# Mutating a minibinder against ribosomal protein mL53

A loop phenylalanine, flanked by a proline and a nearby arginine, is the landmark of this site on the target, the large ribosomal subunit protein mL53 from Taphrinales. Facing it is a helical minibinder of 85 residues.

Target sequence: MLLTKYLSAVSASFSPFARSSKSARLFLTLLVKETARQANPTKITTQLLPLQRFIQGSPPVASGLLKVTYKDGKVMELDCSGKPINSVVEMVNTHSKTLQLKEQTS

Starting binder: QSWAEVILRVFKEYFKNIPKVLKMIEKVAKRYEKTGDEDIFIMEMEEVLIYIIKYLKKKGMSAKEINNLIVKLTLKGDEEYEEQN

Backbone model:
Amino acid sequence: MLLTKYLSAVSASFSPFARSSKSARLFLTLLVKETARQANPTKITTQLLPLQRFIQGSPPVASGLLKVTYKDGKVMELDCSGKPINSVVEMVNTHSKTLQLKEQTS
Amino acid sequence: QSWAEVILRVFKEYFKNIPKVLKMIEKVAKRYEKTGDEDIFIMEMEEVLIYIIKYLKKKGMSAKEINNLIVKLTLKGDEEYEEQN
Repeated sequence: MLLTKYLSAVSASFSPFARSSKSARLFLTLLVKETARQANPTKITTQLLPLQRFIQGSPPVASGLLKVTYKDGKVMELDCSGKPINSVVEMVNTHSKTLQLKEQTS
Repeated sequence: QSWAEVILRVFKEYFKNIPKVLKMIEKVAKRYEKTGDEDIFIMEMEEVLIYIIKYLKKKGMSAKEINNLIVKLTLKGDEEYEEQN
């Protein structure tokens, strides 16, 4: 389960159909659903890599990059290429769980 | 239904009233039905996407608006595929 409460912003860069962007796209679908229930929803921005790259049949941009900003100001940049969605969620949740624990013990 | 088939349906439904785009999508669908090859599908859909972007730009859509539309359709397809499982 993706913990969205402690995420202030997420920025994603991906190619629409590339296999390497699949986990980033799935992460965005989970994020959109989960953050819609929050009083202070996570700010989401997306960048299709790249409109100009489609002009000459350039290779799809592979990485599916996420930049996650937490409410304590920590920034994590994650290349989702080659990672299953559950691994991406766990990596994002690790810091969120530390913030959750701090909140519960305050 | 495979991920490719869901993507084809979502894009076809949205662009069904643009004859050239519809023809391109149907060509990709026919090729995928024969081959089952997702790599060919991805390559051909990228060509369709280039045409869509050029068409929408000519119709006066900004780069930001086009970006948001394509992201919306892509995520709708991914979400629908995930939900059938």

All structures and binding effects here come from computational prediction, with no laboratory measurement behind them. Each mutant is made from, and compared with, the best design so far, called the template.

## L49V+D78P

Binder L49, in helix 3, rests against target P16 and F17. Binder D78, in helix 4, forms a salt bridge with target R25. Should L49V+D78P go into the affinity-maturation round?

Prediction: No; it seems to undermine binding severely. The mutant cannot be placed reliably on the target. Valine shortens a hydrophobic contact, while proline removes a charge and tends to break helices. Either could be responsible.

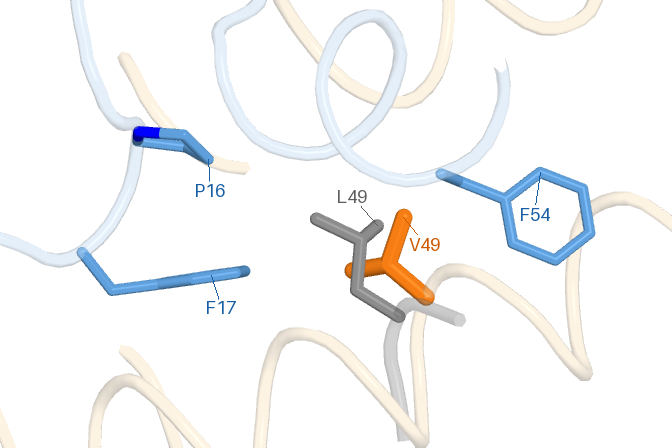
L49V near target P16, F17 and F54, with the old side chain gray, the new one orange and target residues blue. Each close-up shows one of several predicted models, with close polar atoms joined by dashes; the text follows the consensus of the predictions, so the two can differ.

## W3F

Binder W3, in helix 1, lies against target F17. Verdict on W3F?

Prediction: Detrimental. F3 still meets target F17, but binder E38 loses its salt bridge to target R19, and binder L75 leaves target T29. The smaller ring may let the binder settle differently, disturbing contacts elsewhere.

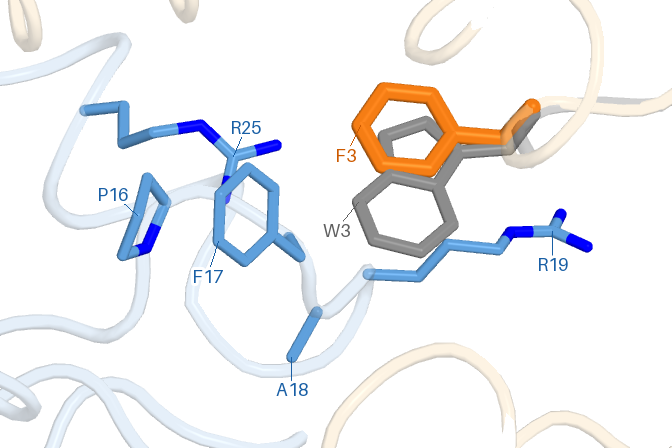
W3F near target F17, R19 and R25, with the old binder overlaid on the new pose.

## E38W+E46I

In binder helix 3, E38 lies along target R19 and pairs with its charge, while E46 grazes target S15 and F17. How does E38W+E46I alter the interaction?

Prediction: It is greatly diminished, and no dependable bound arrangement emerges. Trading two acids for hydrophobic residues probably suits this basic site poorly, though the two effects cannot be separated.

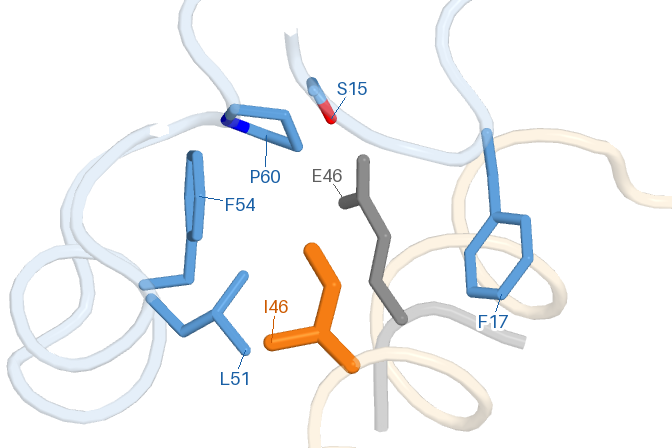
E46I with target S15, F17, L51 and F54.

## D39S

Binder D39, in helix 3, also makes a salt bridge to target R19. Should D39S be carried forward?

Prediction: No; it seems to weaken binding. S39 finds no lasting partner, and binder E38 no longer nestles against target R19. A neutral serine presumably complements the arginine less well than an acid does.

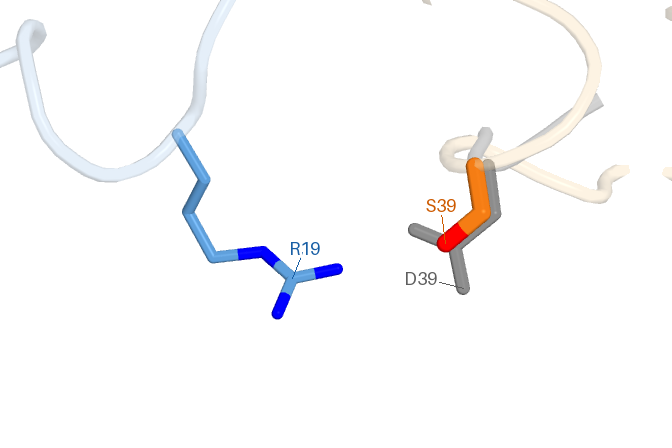
D39S beside target R19.

## I42L+I53T

In binder helix 3, I42 touches target F17 and R19, and I53 touches target L51. Verdict on I42L+I53T?

Prediction: Roughly neutral, so the template stays. L42 meets target F17 and A18, and T53 still reaches target L51. Binder E82 gains a salt bridge to target K22, while binder N67 loses its hydrogen bond to the backbone of target L48. Gains and losses may cancel.

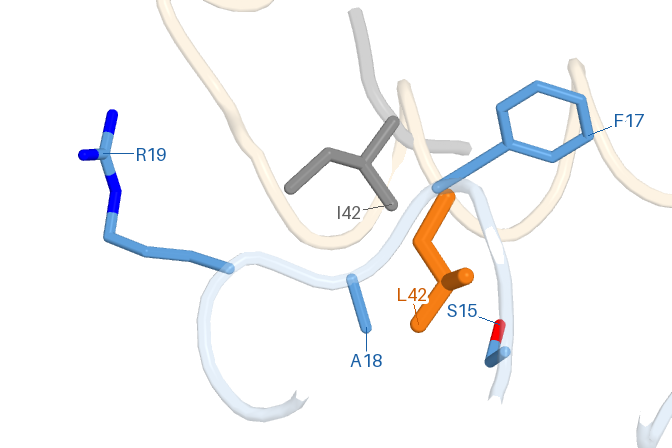
I42L with target S15, F17, A18 and R19.

## W3E+I40L

Binder W3 contacts target F17, whereas I40, in helix 3, has no regular target partner. How does W3E+I40L alter the interaction?

Prediction: It is essentially unaltered, and the pair is not kept. E3 gives up the aromatic contact for salt bridges to target R19 and K22, while binder D39 loses its own bridge. New charge pairs plausibly compensate for the missing ring, although I40L may contribute.

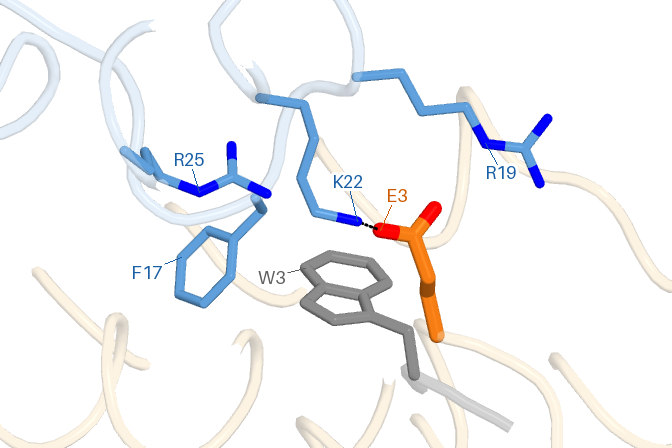
W3E among target F17, R19, K22 and R25.

## D78V

Binder D78 pairs with the charge of target R25. Should D78V go into the maturation round?

Prediction: Optional; binding seems about the same, and the template retains D78. V78 leans on target R25 without a salt bridge. Binder W3 also reaches that arginine and hydrogen-bonds to the backbone of target P16, perhaps offsetting the polar contacts lost here and at binder D39 and N67.

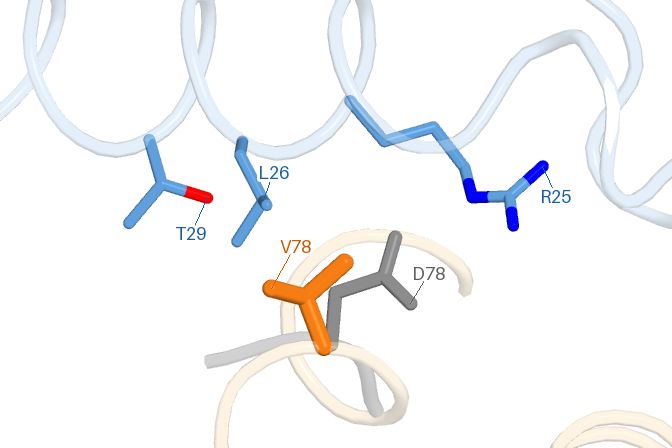
D78V beside target R25, L26 and T29.

## L49D

Binder L49 sits against target P16 and F17. Verdict on L49D?

Prediction: Strongly detrimental. The model finds no convincing way to dock this mutant. Burying a carboxylate against two nonpolar rings would strip away its water without supplying a partner, a likely reason why an acid fares so badly here.

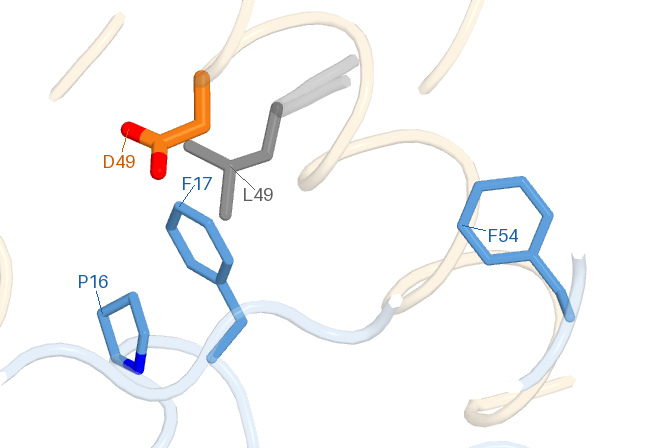
L49D near target P16, F17 and F54.

## I50L+A63L

Binder I50, in helix 3, touches target F54, and A63, in helix 4, only brushes target L51. How does I50L+A63L alter the interaction?

Prediction: It is enhanced, and this mutant becomes the template. L50 keeps the contact with target F54, L63 reaches target I55, and binder I53 now meets target F54 too. The pair seems to cover this hydrophobic patch more fully, though neither mutation is tested alone.

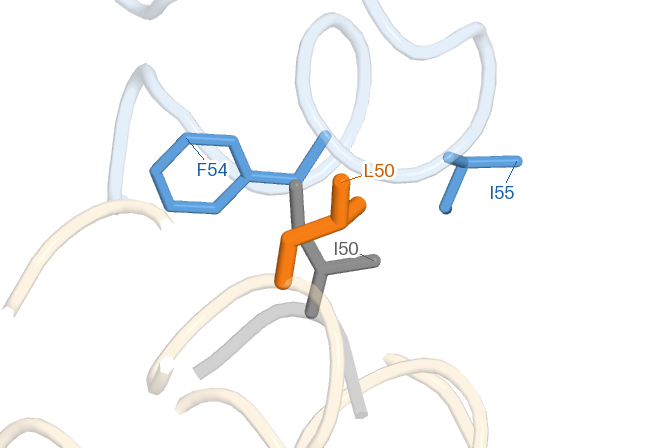
I50L beside target F54 and I55.

## K20E

Binder K20, in helix 2, makes no sustained contact with the target. Should K20E be carried forward?

Prediction: Yes; it seems to boost binding, and it joins I50L+A63L in the template. E20 has no target partner either, so direct contacts do not explain the gain. A more negative binder might suit the basic site, or the binder's own fold might benefit.

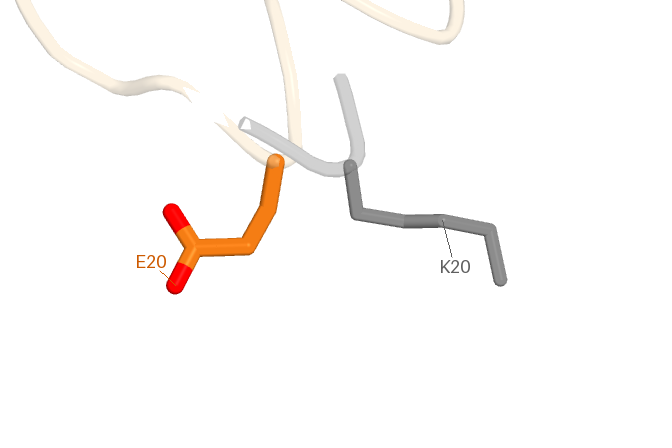
K20E, with no target residue close enough to be drawn.

## D78T

In the updated template, binder D78 lies against target R25 and forms a salt bridge with it. Verdict on D78T?

Prediction: Strongly detrimental. T78 touches target R25, L26 and T29 but makes no bridge. Binder W3 moves from target F17 to R25, and binder I42 leaves target R19. Valine also removes the charge yet is tolerated in the starting design, so the cost may depend on the template or on how the binder resettles.

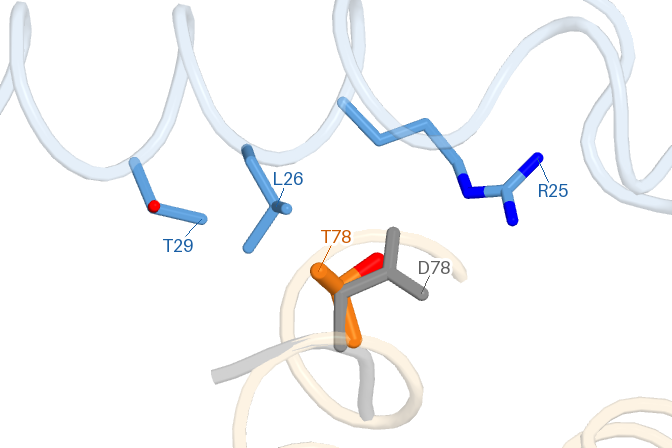
D78T with target R25, L26 and T29.

## E47R+L75F

Binder E47, in helix 3, has no consistent target contact. Binder L75, in helix 4, nestles among target R25, L28 and T29. How does E47R+L75F alter the interaction?

Prediction: It is sharply diminished. F75 retains only target L28, and binder E38 loses its bridge to target R19. The rigid ring may fit this helical surface poorly, and R47 adds positive charge against a basic partner; either could contribute.

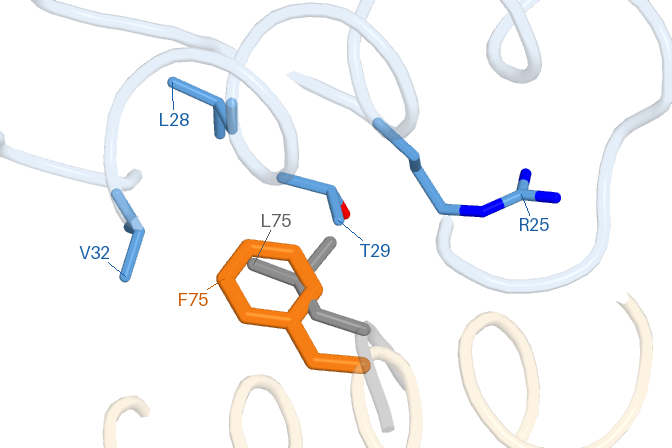
L75F among target R25, L28, T29 and V32.

## V71L+D78Q

Binder V71, in helix 4, rests on target strand residues T46 and L48, while D78 pairs with target R25. Should V71L+D78Q go into the maturation round?

Prediction: No; it seems to weaken binding greatly. L71 touches target F14 and T46, and binder N67 loses its hydrogen bond to the backbone of target L48. Q78 touches target R25 and L26, with a hydrogen bond replacing the salt bridge. Extra bulk at the strand, the lost charge or both may be to blame.

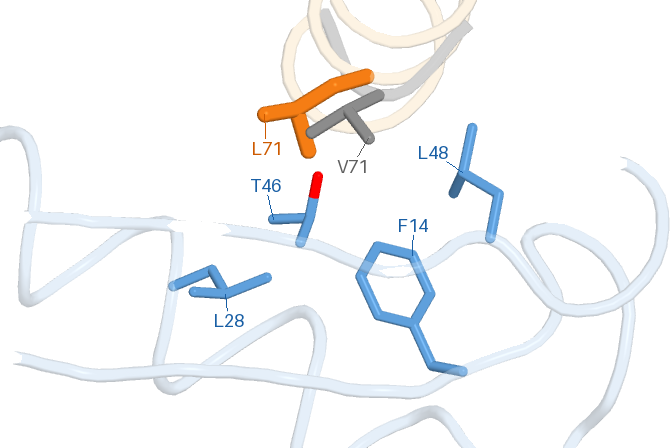
V71L with target F14, L28, T46 and L48.

## L63P

In the current template, binder L63 lies against target L51. Verdict on L63P?

Prediction: Strongly detrimental. P63 touches target I55 instead, and little else changes, so the contacts hardly account for so large a drop. Proline lacks leucine's reach and constrains the backbone, which may unsettle this part of helix 4.

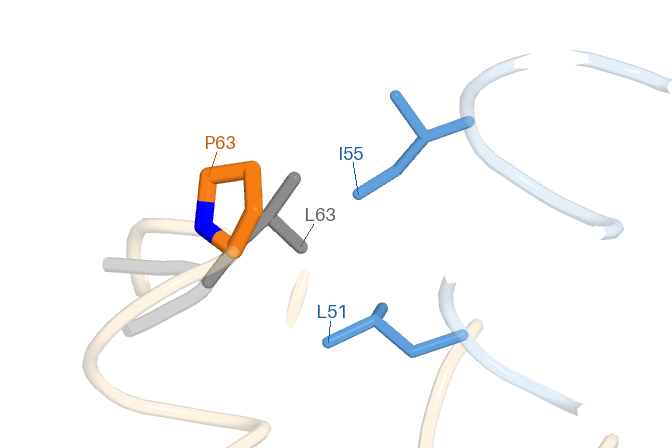
L63P near target L51 and I55.

## E38M+D78S

Binder E38 and D78 form salt bridges with target R19 and R25, respectively. How does E38M+D78S alter the interaction?

Prediction: It is greatly diminished. M38 only skims target F17, and S78 hydrogen-bonds to target R25. Binder D39 and I42 also lose their hold on target R19. Removing an acid from each arginine probably loosens both anchors, though each mutation's share is unknown.

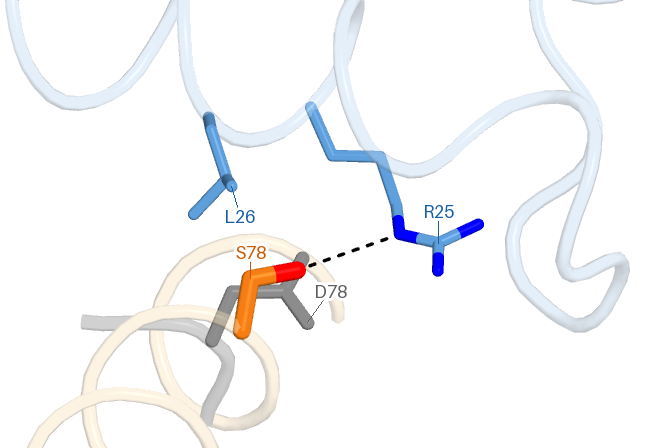
D78S beside target R25 and L26.

## W3F on the K20E+I50L+A63L template

Binder W3 still rests against target F17. Should W3F be carried forward in this setting?

Prediction: No; it seems to undermine binding severely. F3 makes only glancing contact with target F17 and R25, and binder L75 again leaves target T29. Phenylalanine may fall short because it offers neither tryptophan's broad surface nor the salt bridges available to glutamate.

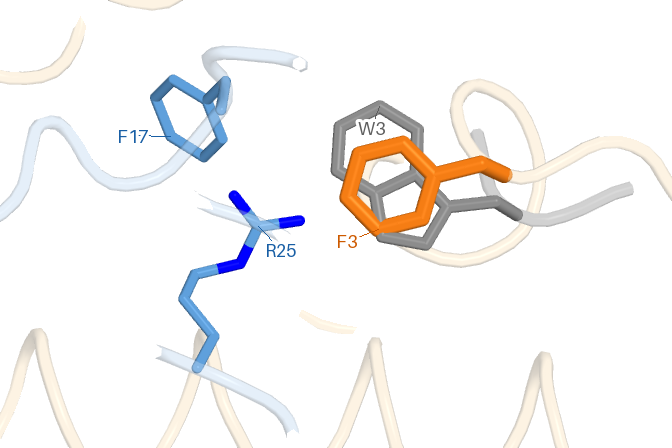
W3F near target F17 and R25.

## What this target wants from a binder

The best design carries K20E+I50L+A63L and is predicted to bind far better than the starting one.

Final binder: QSWAEVILRVFKEYFKNIPEVLKMIEKVAKRYEKTGDEDIFIMEMEEVLLYIIKYLKKKGMSLKEINNLIVKLTLKGDEEYEEQN

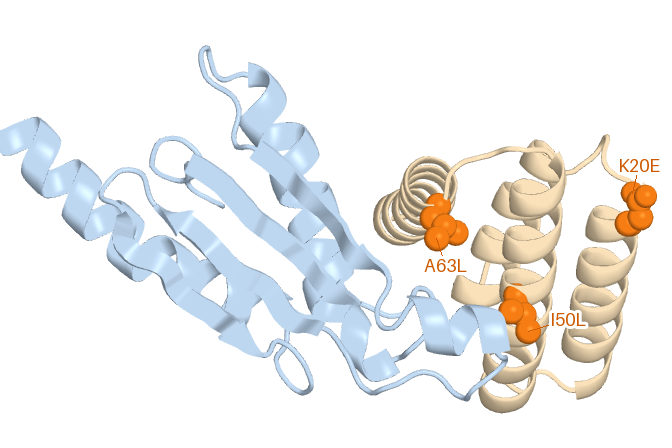
The whole final complex, with the target pale blue, the binder pale orange and the side chains of K20E, I50L and A63L as orange spheres.

The predictions favor a hydrophobic cradle for target F17, built from binder W3, I7, F11, I42, M45 and L49, with L49 and T74 covering target P16. Tryptophan is preferred to phenylalanine at binder position 3, and leucine strongly to aspartate at 49.

Around that cradle they favor acids facing the target's arginines: binder E38 and D39 for target R19, and binder D78 for target R25. Valine is tolerated at 78 in the starting design, but every mutant of the final template that replaces this aspartate is predicted to bind far worse. Glutamate at binder position 20 also helps, without a direct contact.

Elsewhere they favor aliphatic side chains. Leucines at binder positions 50 and 63 help as a pair, and in the final model binder I53 and L63 cover target F54 and L51. Binder I70 and V71 rest on the target strand at L48, where binder N67 adds hydrogen bonds, and binder L75 fits among target R25, L28 and T29.

The predictions argue against proline in helix 4, a charge at binder position 49 and removal of the acids facing target R19. Larger side chains at binder positions 71 and 75 also look risky, although each appears only alongside another mutation.